# Substitutions in a minibinder against a PTS EIIB type-4 domain-containing protein

The target was a PTS EIIB type-4 domain-containing protein from the Terrabacteria group.

Target sequence: MIALTRVDFRLIHGQVITRWLKQCDINEIVTVDTELSKDVFMQDVFKMAAPKGVKISVVSSDDAVLLQEKGGMDKKRVLILFKSVKELHKTVNKGLKLEEVQIGGLGGGPGRKAVNNAITLDRTDADQLLELESKGINIYFQTTPDYPSETLKNAVAKL

Starting binder sequence: GMTYRELLKELVKIFMGAEFSDEELEQLKKDGVEVVKNANKKQLRQLKRLLKYFLKNMKAEDEPYKKKIEVLEKILEEVEKAM

In silico complex, binder last:
């Protein structure tokens, strides 16, 4: 089952991800990153990094969709992890079925505004997230389990 | 001595946020430099890609990332000198 879907520009980092792994009882991380999925060395390195009791894999957008279609997540507690809204948007448009998405970290940059304690957003990200929400995906903003969640509507209102 | 594969594992632990004491970080920096001195061309290319990826994706705003970034930067510096 998909126990959590998270967008975090740091991918697998620090105690923030470890806290979510424990909170959601996750035993597998599926990182969806088309560029990294072509890098056998980096995939091997990420697999070496697996926290105790947690399997890590890196897949393309296409392979994430195929994995779900084949029932490859059904008997596990999976974190699906994206580094960007763009990769999330692409993967959902390719057919990945999601009920909800947590936006946990998006870095600063030109044209980006802070909308939560550690999350920035630009208009392109906002438009893509609004499109996904219109398809029935619940999108919320939350950095850590202890921090209050925030709706997409409230986050976009701050732009 | 630390092997190339052992260095890869330690660098990933840093990226994943594992706890390291100052003594452990200092020792890893020394061990990493030594691994680089004995690395072949393939290993140097791999280390450069890995370190650049990690440094690009680590923001130095959280403790203790500053010391971890310094270790990775020193090892990358040695890789670039050796290439």
């Amino acid at each position: 089952m998909i126990a959590l879907t998270r967008v975090d520009f740091r991918l697998i980092h620090g105690q923030v991800i470890t806290r979510w792994l424990k909170q959601c009882d996750i035993n597998e991380i599926v990182t969806v990153d088309t560029e990294l999925s072509k890098d056998v060395f980096m995939q091997d390195v990420f697999k070496m990094a697996a926290p105790k009791g947690v399997k890590i894999s890196v897949v393309s957008s296409d392979d994430a969709v195929l994995l779900q279609e084949k029932g490859g997540m059904d008997k596990k507690r999976v974190l699906i992890l994206f580094k960007s809204v763009k990769e999330l948007h692409k993967t959902v448009n390719k057919g990945l079925k999601l009920e909800e998405v947590q936006i946990g970290g998006l870095g600063g940059g030109p044209g980006r505004k802070a909308v939560n304690n550690a999350i920035t957003l630009d208009r392109t990200d906002a438009d893509q997230l609004l499109e996904l929400e219109s398809k029935g995906i619940n999108i919320y903003f939350q950095t850590t389990p202890d921090y209050p969640s925030e709706t997409l509507k409230n986050a976009v209102a701050k732009l | 001595g630390m092997t190339y594969r052992e260095l890869l594992k330690e660098l990933v632990k840093i990226f994943m946020g594992a706890e390291f004491s100052d003594e452990e970080l200092e020792q890893l920096k020394k061990d990493g430099v030594e691994v680089v001195k004995n690395a072949n061309k393939k290993q140097l290319r791999q280390l450069k890609r890995l370190l650049k990826y990690f440094l690009k994706n680590m923001k130095a705003e959280d403790e203790p990332y500053k010391k971890k970034i310094e270790v990775l930067e020193k090892i990358l510096e040695e890789v670039e000198k050796a290439m």

Every structure here was modelled, and every effect on binding was predicted from those models rather than measured.

## Design 1: Arg49Lys

Arg49Lys, in the binder's third helix, was evaluated for its effect on binding, and the prediction was neutral. The arginine had formed a salt bridge with target Asp39. Lysine kept that bridge and also lay against target Met42. Either positive side chain seemed able to pair with the aspartate, and the starting design remained the running best.

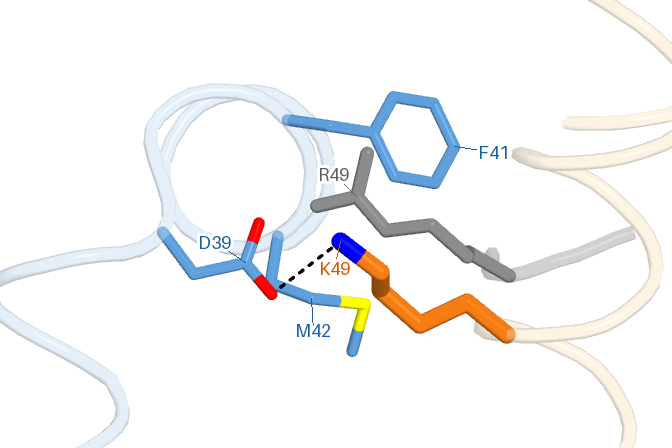
Arg49Lys beside target Asp39, Phe41 and Met42, with the old side chain in gray, the new one in orange and target residues in blue. Each close-up shows one of several predicted models, with close polar atoms joined by dashes; the text goes by what most predictions agree on, which may be fewer bonds.

## Design 2: Gln46Glu and Tyr65Phe

For Gln46Glu with Tyr65Phe, the computed call was no difference. Binder residue 46, in the third helix, rested against target Phe41 as either glutamine or glutamate, so their shared shape may have mattered more than their charge. Binder residue 65, in a loop, had no lasting contact with the target in either form. Neither substitution was kept.

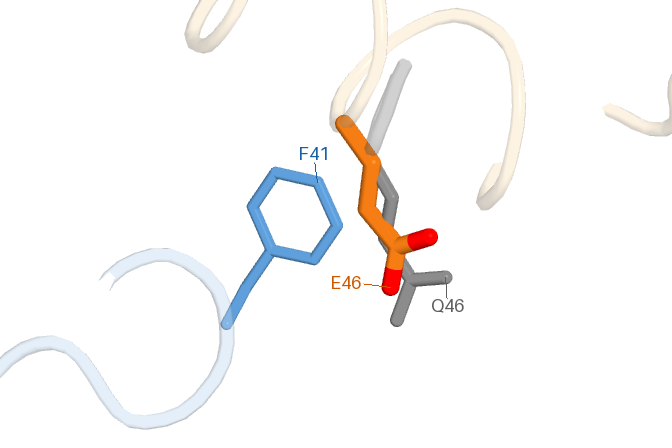
Gln46Glu with target Phe41.

## Design 3: Phe15Tyr and Asp62Gln

When the binder took on Phe15Tyr and Asp62Gln, the result was a large improvement in predicted binding. In the first helix, Phe15 had only grazed target Arg10, Ile12, His13 and Gly14. Tyrosine, which adds a hydroxyl to the ring, hydrogen-bonded to the backbone of Arg10. The binder's loop residue Asp62 had lacked a steady partner, whereas glutamine hydrogen-bonded to the backbone of target Asn116 and Asn117 and leaned on Thr120.

Nearby, binder Asn57 met target Phe9, and binder Ala60 settled against target Gly107 with a main-chain hydrogen bond to Gly108, although binder Leu50 lost target Met42. Loops often leave backbone groups free for hydrogen bonding, which plausibly suited both new side chains. Neither substitution was made alone, and both were carried forward in the new running best.

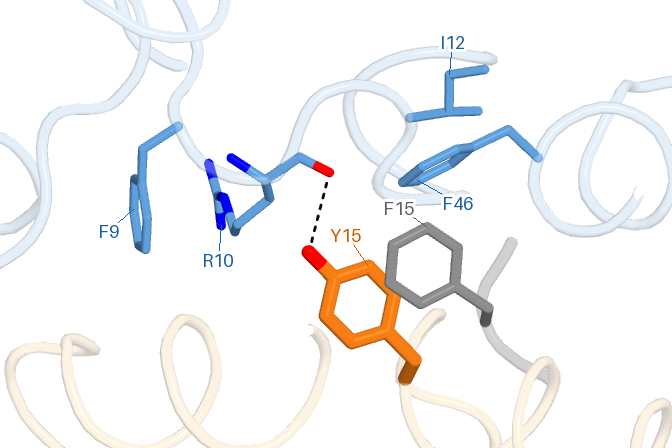
Phe15Tyr with target Phe9, Arg10, Ile12 and Phe46.

## Design 4: Leu50Val

The Leu50Val variant was predicted to bind about as strongly as the running best. From the third helix, leucine had reached target Phe41 and Val45, while the shorter valine reached only Phe41. A main-chain hydrogen bond appeared between binder Met16 and target Gly14, perhaps offsetting the loss. Leucine was retained.

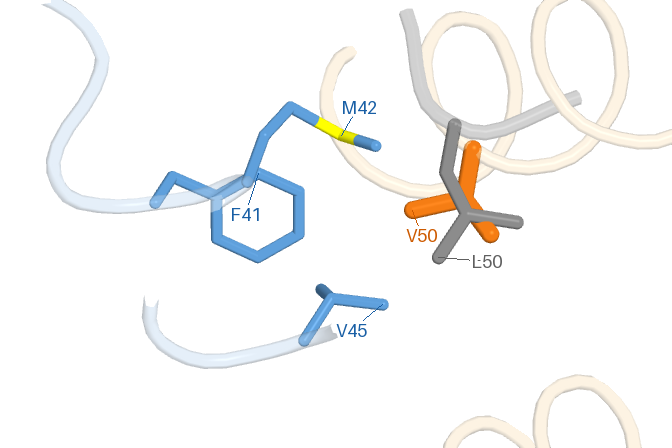
Leu50Val with target Phe41, Met42 and Val45.

## Design 5: Ala60Glu

Ala60Glu was assessed next, and its predicted effect was neutral. At this position in the third helix, glutamate kept alanine's contact with target Gly107 and its main-chain hydrogen bond to Gly108, but gave up Phe9. Because that bond uses only backbone atoms, it can survive a new side chain that leaves the backbone in place. Alanine stayed.

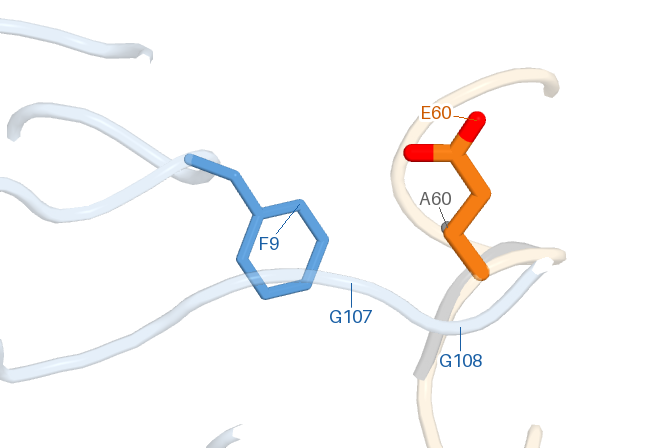
Ala60Glu with target Phe9, Gly107 and Gly108.

## Design 6: Gln46Gly

For Gln46Gly, the computed call was worse. The binder's glutamine had lain against the ring of target Phe41, which glycine hardly reached. Since glutamate had been tolerated, the position probably needed a side chain long enough to cover the ring. Glycine also tends to destabilize helices, which may have contributed. The substitution was dropped.

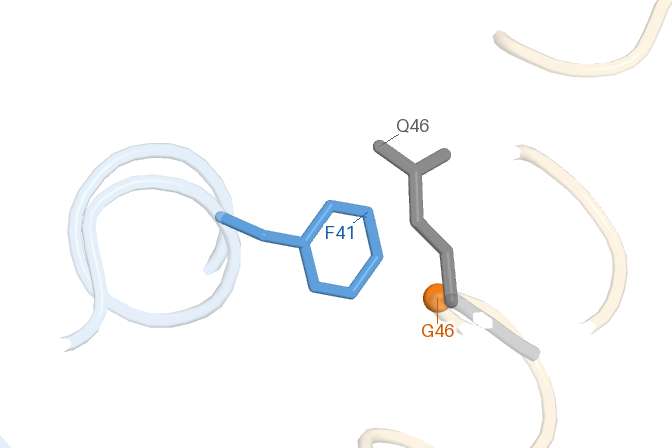
Gln46Gly with target Phe41.

## Design 7: Gln46Met and Phe54Asp

Giving the binder Gln46Met and Phe54Asp led to a large loss of predicted binding. In the running best, these third-helix residues had touched target Phe41 and Val45, respectively. The variant could not be placed reliably on the target, so there were no new contacts to interpret. Putting a charged aspartate where an aromatic ring had met a hydrophobic surface looked the harsher change, but the effects were not separated. Neither was kept.

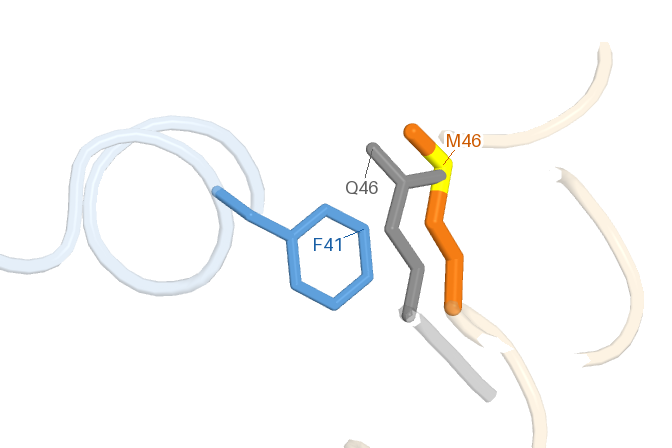
Gln46Met with target Phe41.

## Design 8: Tyr4Phe and Phe54Ile

The variant with Tyr4Phe and Phe54Ile was predicted to bind far less strongly. Binder Tyr4, in the first helix, had brushed target Phe41, and binder Phe54 had rested on target Val45. Neither replacement held a steady contact. Binder Asn57 and Ala60 also came away from target Phe9 and Gly107, and binder Gln62 lost its bond to target Asn116, although binder Met16 gained a main-chain bond to target Gly14.

Hydrophobic character alone may not have sufficed at position 54, but the accompanying substitution again left the cause uncertain. The running best stood.

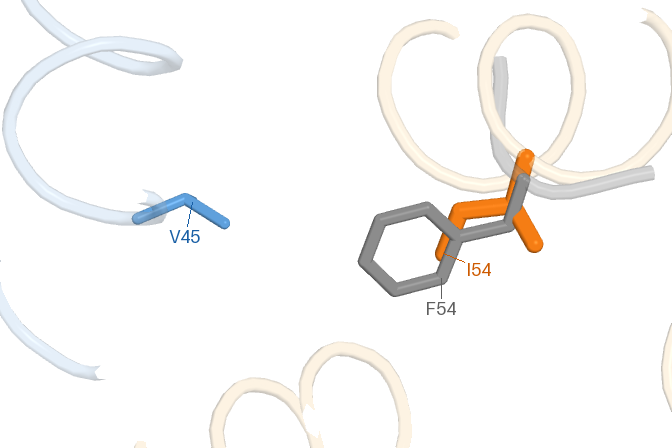
Phe54Ile with target Val45.

## Design 9: Leu50Tyr and Tyr53Asn

For Leu50Tyr with Tyr53Asn, both in the third helix, the prediction was far worse. Binder residue 50 traded target Phe41 and Val45 for Met42. Binder Tyr53 had covered target Met42 and Phe46, whereas the small, polar asparagine found no steady partner.

The whole binder shifted. Its Lys9 and Tyr15 picked up target Met48 and His13, while its Leu8, Met16 and Phe54 lost target Met48, Gly14 and Val45, respectively. Adding bulk at one position and removing it a turn away probably spoiled the fit to the target's hydrophobic helix. Both substitutions were discarded.

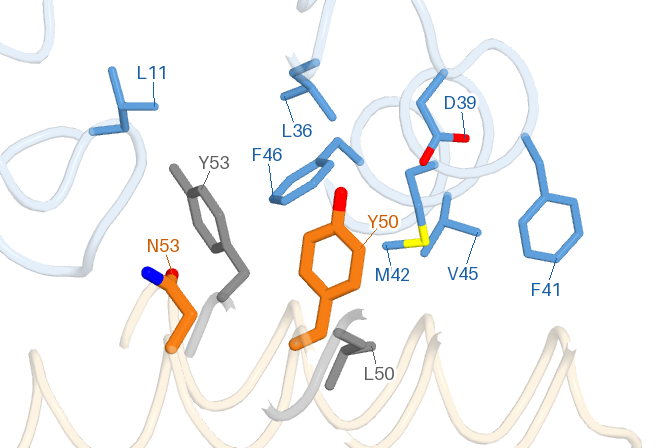
Leu50Tyr and Tyr53Asn with target Leu11, Leu36, Asp39, Phe41, Met42, Val45 and Phe46.

## Design 10: Arg49Lys

When the binder took on Arg49Lys, now alongside Tyr15 and Gln62, predicted binding improved. Lysine preserved the salt bridge with target Asp39 and exchanged arginine's contact with target Phe41 for one with Met42. Its flexible hydrocarbon stem may have suited the methionine. Yet lysine had made the same contacts in the starting design with no benefit, so they did not explain the difference. This design became the running best.

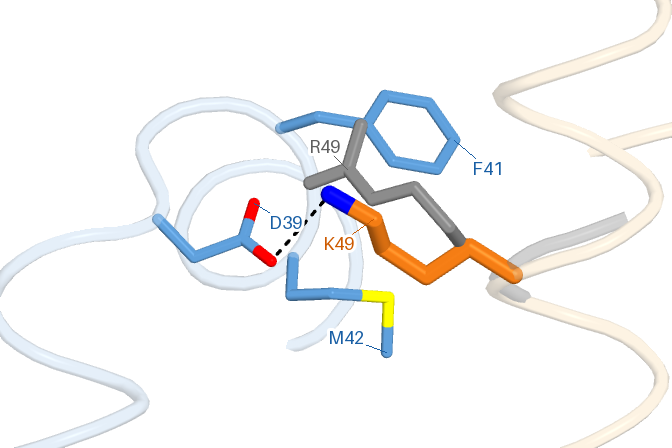
Arg49Lys with target Asp39, Phe41 and Met42.

## Design 11: Tyr4Trp and Val12Gln

The variant with Tyr4Trp and Val12Gln, both in the first helix, was expected to bind about as strongly as the running best. Tryptophan settled against target Phe41, which tyrosine had only skimmed. Glutamine kept valine's contact with target Ala49 and swapped Met48 for Val45. Meanwhile binder Leu50 gained target Met42, and binder Phe54 lost target Val45. The gains and losses may have cancelled, and neither substitution went forward.

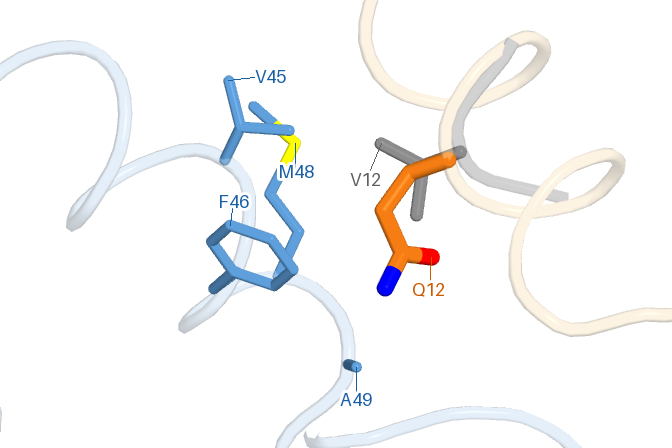
Val12Gln with target Val45, Phe46, Met48 and Ala49.

## Design 12: Lys49Leu and Glu61Arg

Lys49Leu and Glu61Arg were evaluated together, and the prediction was strongly unfavorable. Leucine could not form lysine's salt bridge with target Asp39 and also lost Met42. In the binder's loop, Arg61 still lay against target Phe9 and Arg10, but glutamate's salt bridge with Arg10 gave way to a meeting of like charges.

Binder Tyr15 lost part of its hold on that arginine, and binder Phe54 left target Val45, though binder Leu50 gained target Met42. Lost charge pairing was the likely cause, with each substitution's share unknown. Neither was kept.

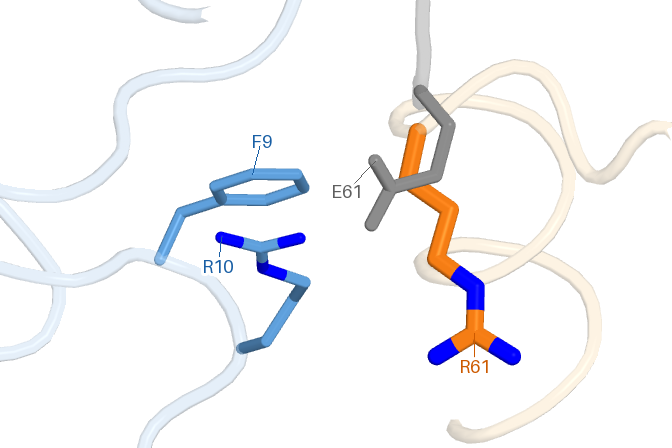
Glu61Arg with target Phe9 and Arg10.

## Design 13: Ala60Ile

For Ala60Ile, the computed call was far worse. Alanine had sat against target Gly107 and made a main-chain hydrogen bond to Gly108, whereas isoleucine only grazed Gly108. Binder Tyr15 also lost its packing and backbone-mediated bonds with target Arg10, while binder Leu50 gained target Met42.

Glutamate had been tolerated here, so size alone was an unlikely explanation. Isoleucine branches right next to the backbone and probably prevented a close approach to the target's glycine loop. Alanine was retained.

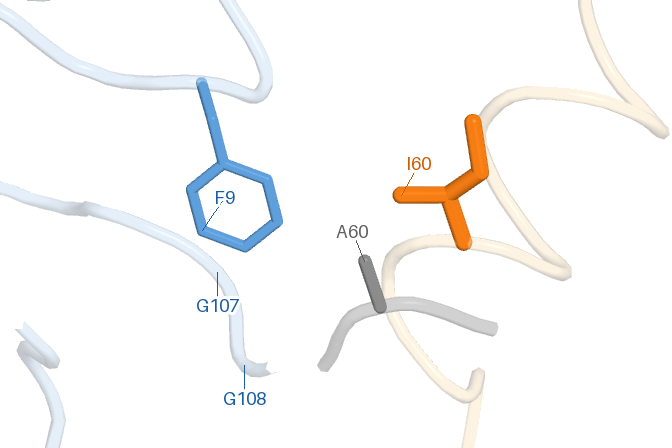
Ala60Ile with target Phe9, Gly107 and Gly108.

## Design 14: Leu8Trp and Leu50Val

Introducing Leu8Trp and Leu50Val brought a large loss of predicted binding. In the first helix, tryptophan kept leucine's contacts with target Phe41 and Met48 and added Val45. Binder residue 50 kept target Phe41 and exchanged Val45 for Met42. Farther away, binder Tyr15 and Asn57 stopped resting on target Arg10 and Phe9, and binder Ala60 lost its bond to target Gly108.

Leu50Val alone had been neutral in an earlier running best, so suspicion fell on the tryptophan or the combination. The larger ring may have levered the binder away from the target's loops. Both were dropped.

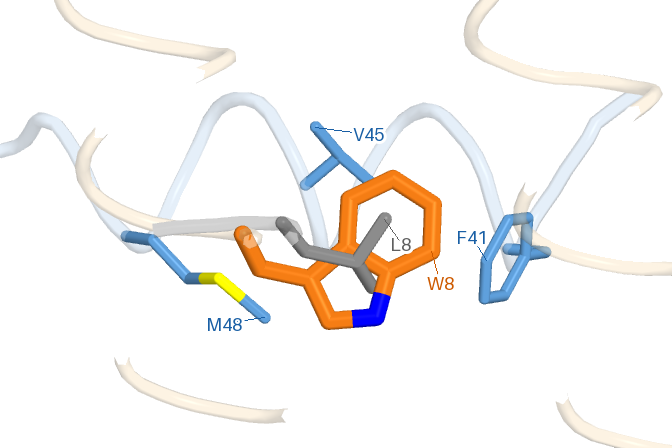
Leu8Trp with target Phe41, Val45 and Met48.

## Design 15: Tyr15Gln and Ala60Asn

The variant with Tyr15Gln and Ala60Asn was predicted to bind less strongly. Binder Tyr15 had lain against target Arg10 and hydrogen-bonded to it, but glutamine only brushed Arg10 and His13. Binder Asn60 preserved the main-chain bond to target Gly108 while trading Gly107 for Phe9. Binder Phe54 and Asn57 lost target Val45 and Phe9, and binder Leu50 gained target Met42. The missing tyrosine seemed the likelier cause, though it was not isolated, and the running best was unchanged.

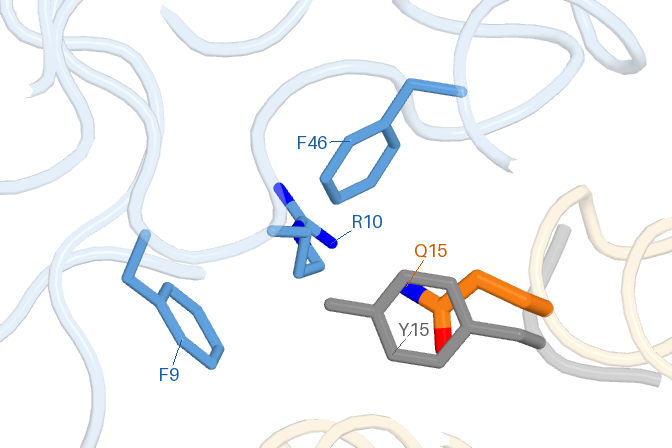
Tyr15Gln with target Phe9, Arg10 and Phe46.

## Design 16: Val12Gly and Gln62Tyr

Val12Gly and Gln62Tyr were assessed as a pair, and the prediction was unfavorable. Valine had rested on target Met48 and Ala49, whereas glycine only skimmed Val45 and Ala49. Binder Leu8, Lys9 and Lys13 picked up target Val45, Met48 and Ala49, respectively.

In the binder's loop, Tyr62 had no steady contact, giving up glutamine's interactions with target Asn116, Asn117 and Thr120. A rigid ring probably could not stand in for the flexible amide. Binder Tyr15 also lost some contact with target Arg10, and binder Phe54 left target Val45. Neither substitution was kept.

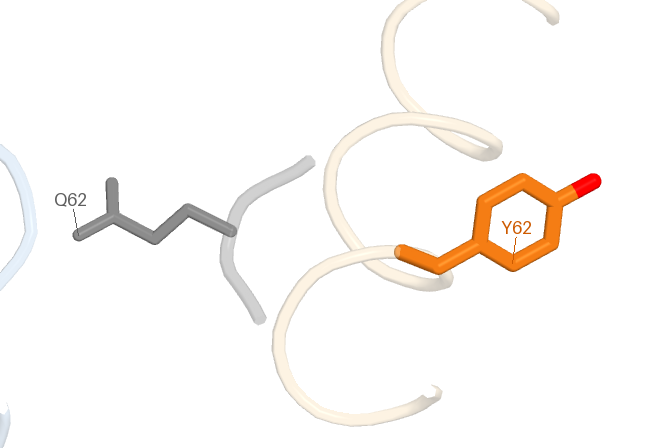
Gln62Tyr, with the old binder laid onto the new pose and no target residue close enough to be drawn.

## Design 17: Val12Gly

For Val12Gly alone, the computed call was no difference. Glycine again gave up valine's packing, and binder Leu8, Lys9 and Lys13 made the same new contacts, perhaps compensating. The backbone of binder Tyr15 lost its bond to target Arg10, and binder Phe54 and Asn57 lost target Val45 and Phe9, without an evident net cost. This pointed to Gln62Tyr as the main liability in the preceding design. Valine stayed.

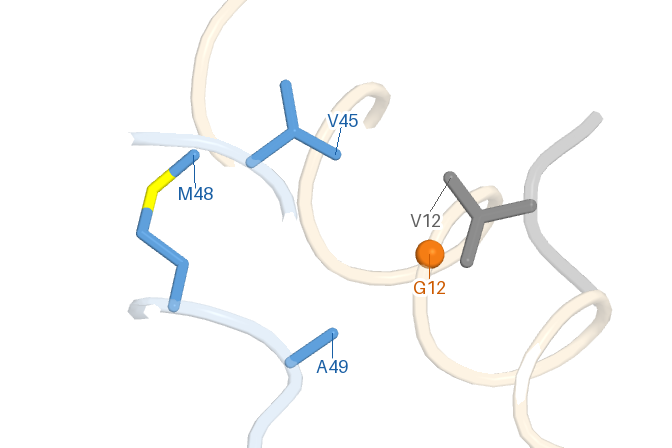
Val12Gly with target Val45, Met48 and Ala49.

## The overall best design

Design 10, carrying Phe15Tyr, Arg49Lys and Asp62Gln, ranked best. It was predicted to bind far better than the starting design, and its interface was modelled with confidence.

Final binder sequence: GMTYRELLKELVKIYMGAEFSDEELEQLKKDGVEVVKNANKKQLRQLKKLLKYFLKNMKAEQEPYKKKIEVLEKILEEVEKAM

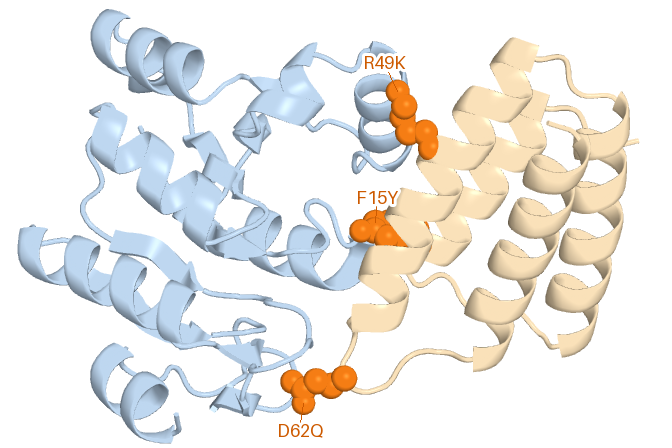
The whole final complex, with the target in pale blue, the binder in pale orange and side chains that differ from the start as orange spheres.

## What this target wants from a binder

The predictions favored well-fitted, mostly hydrophobic cover for the target helix bearing Phe41, Met42, Val45, Phe46, Met48 and Ala49. Binder Leu8, Val12, Met16, Leu50, Tyr53 and Phe54 supplied it, helped by Arg5 and Gln46. Binder position 12 was forgiving, 50 accepted valine, and 46 accepted glutamate.

Along the target's loops, they favored specific polar partners: binder Tyr15 for target Arg10, binder Gln62 for the backbone of target Asn116 and Asn117, and a residue such as alanine at binder position 60 that let the main chain reach target Gly108. The preferred charges were complementary, with binder Lys49 facing target Asp39 and binder Glu61 facing target Arg10.

The clearest things to avoid in the binder were glycine at 46 and isoleucine at 60, followed by tyrosine at 62. Less certainly, because the substitutions came in pairs, the predictions also disfavored removing the aromatic rings at 15, 53 or 54, adding bulky rings at 8 or 50, and breaking the salt bridges at 49 and 61.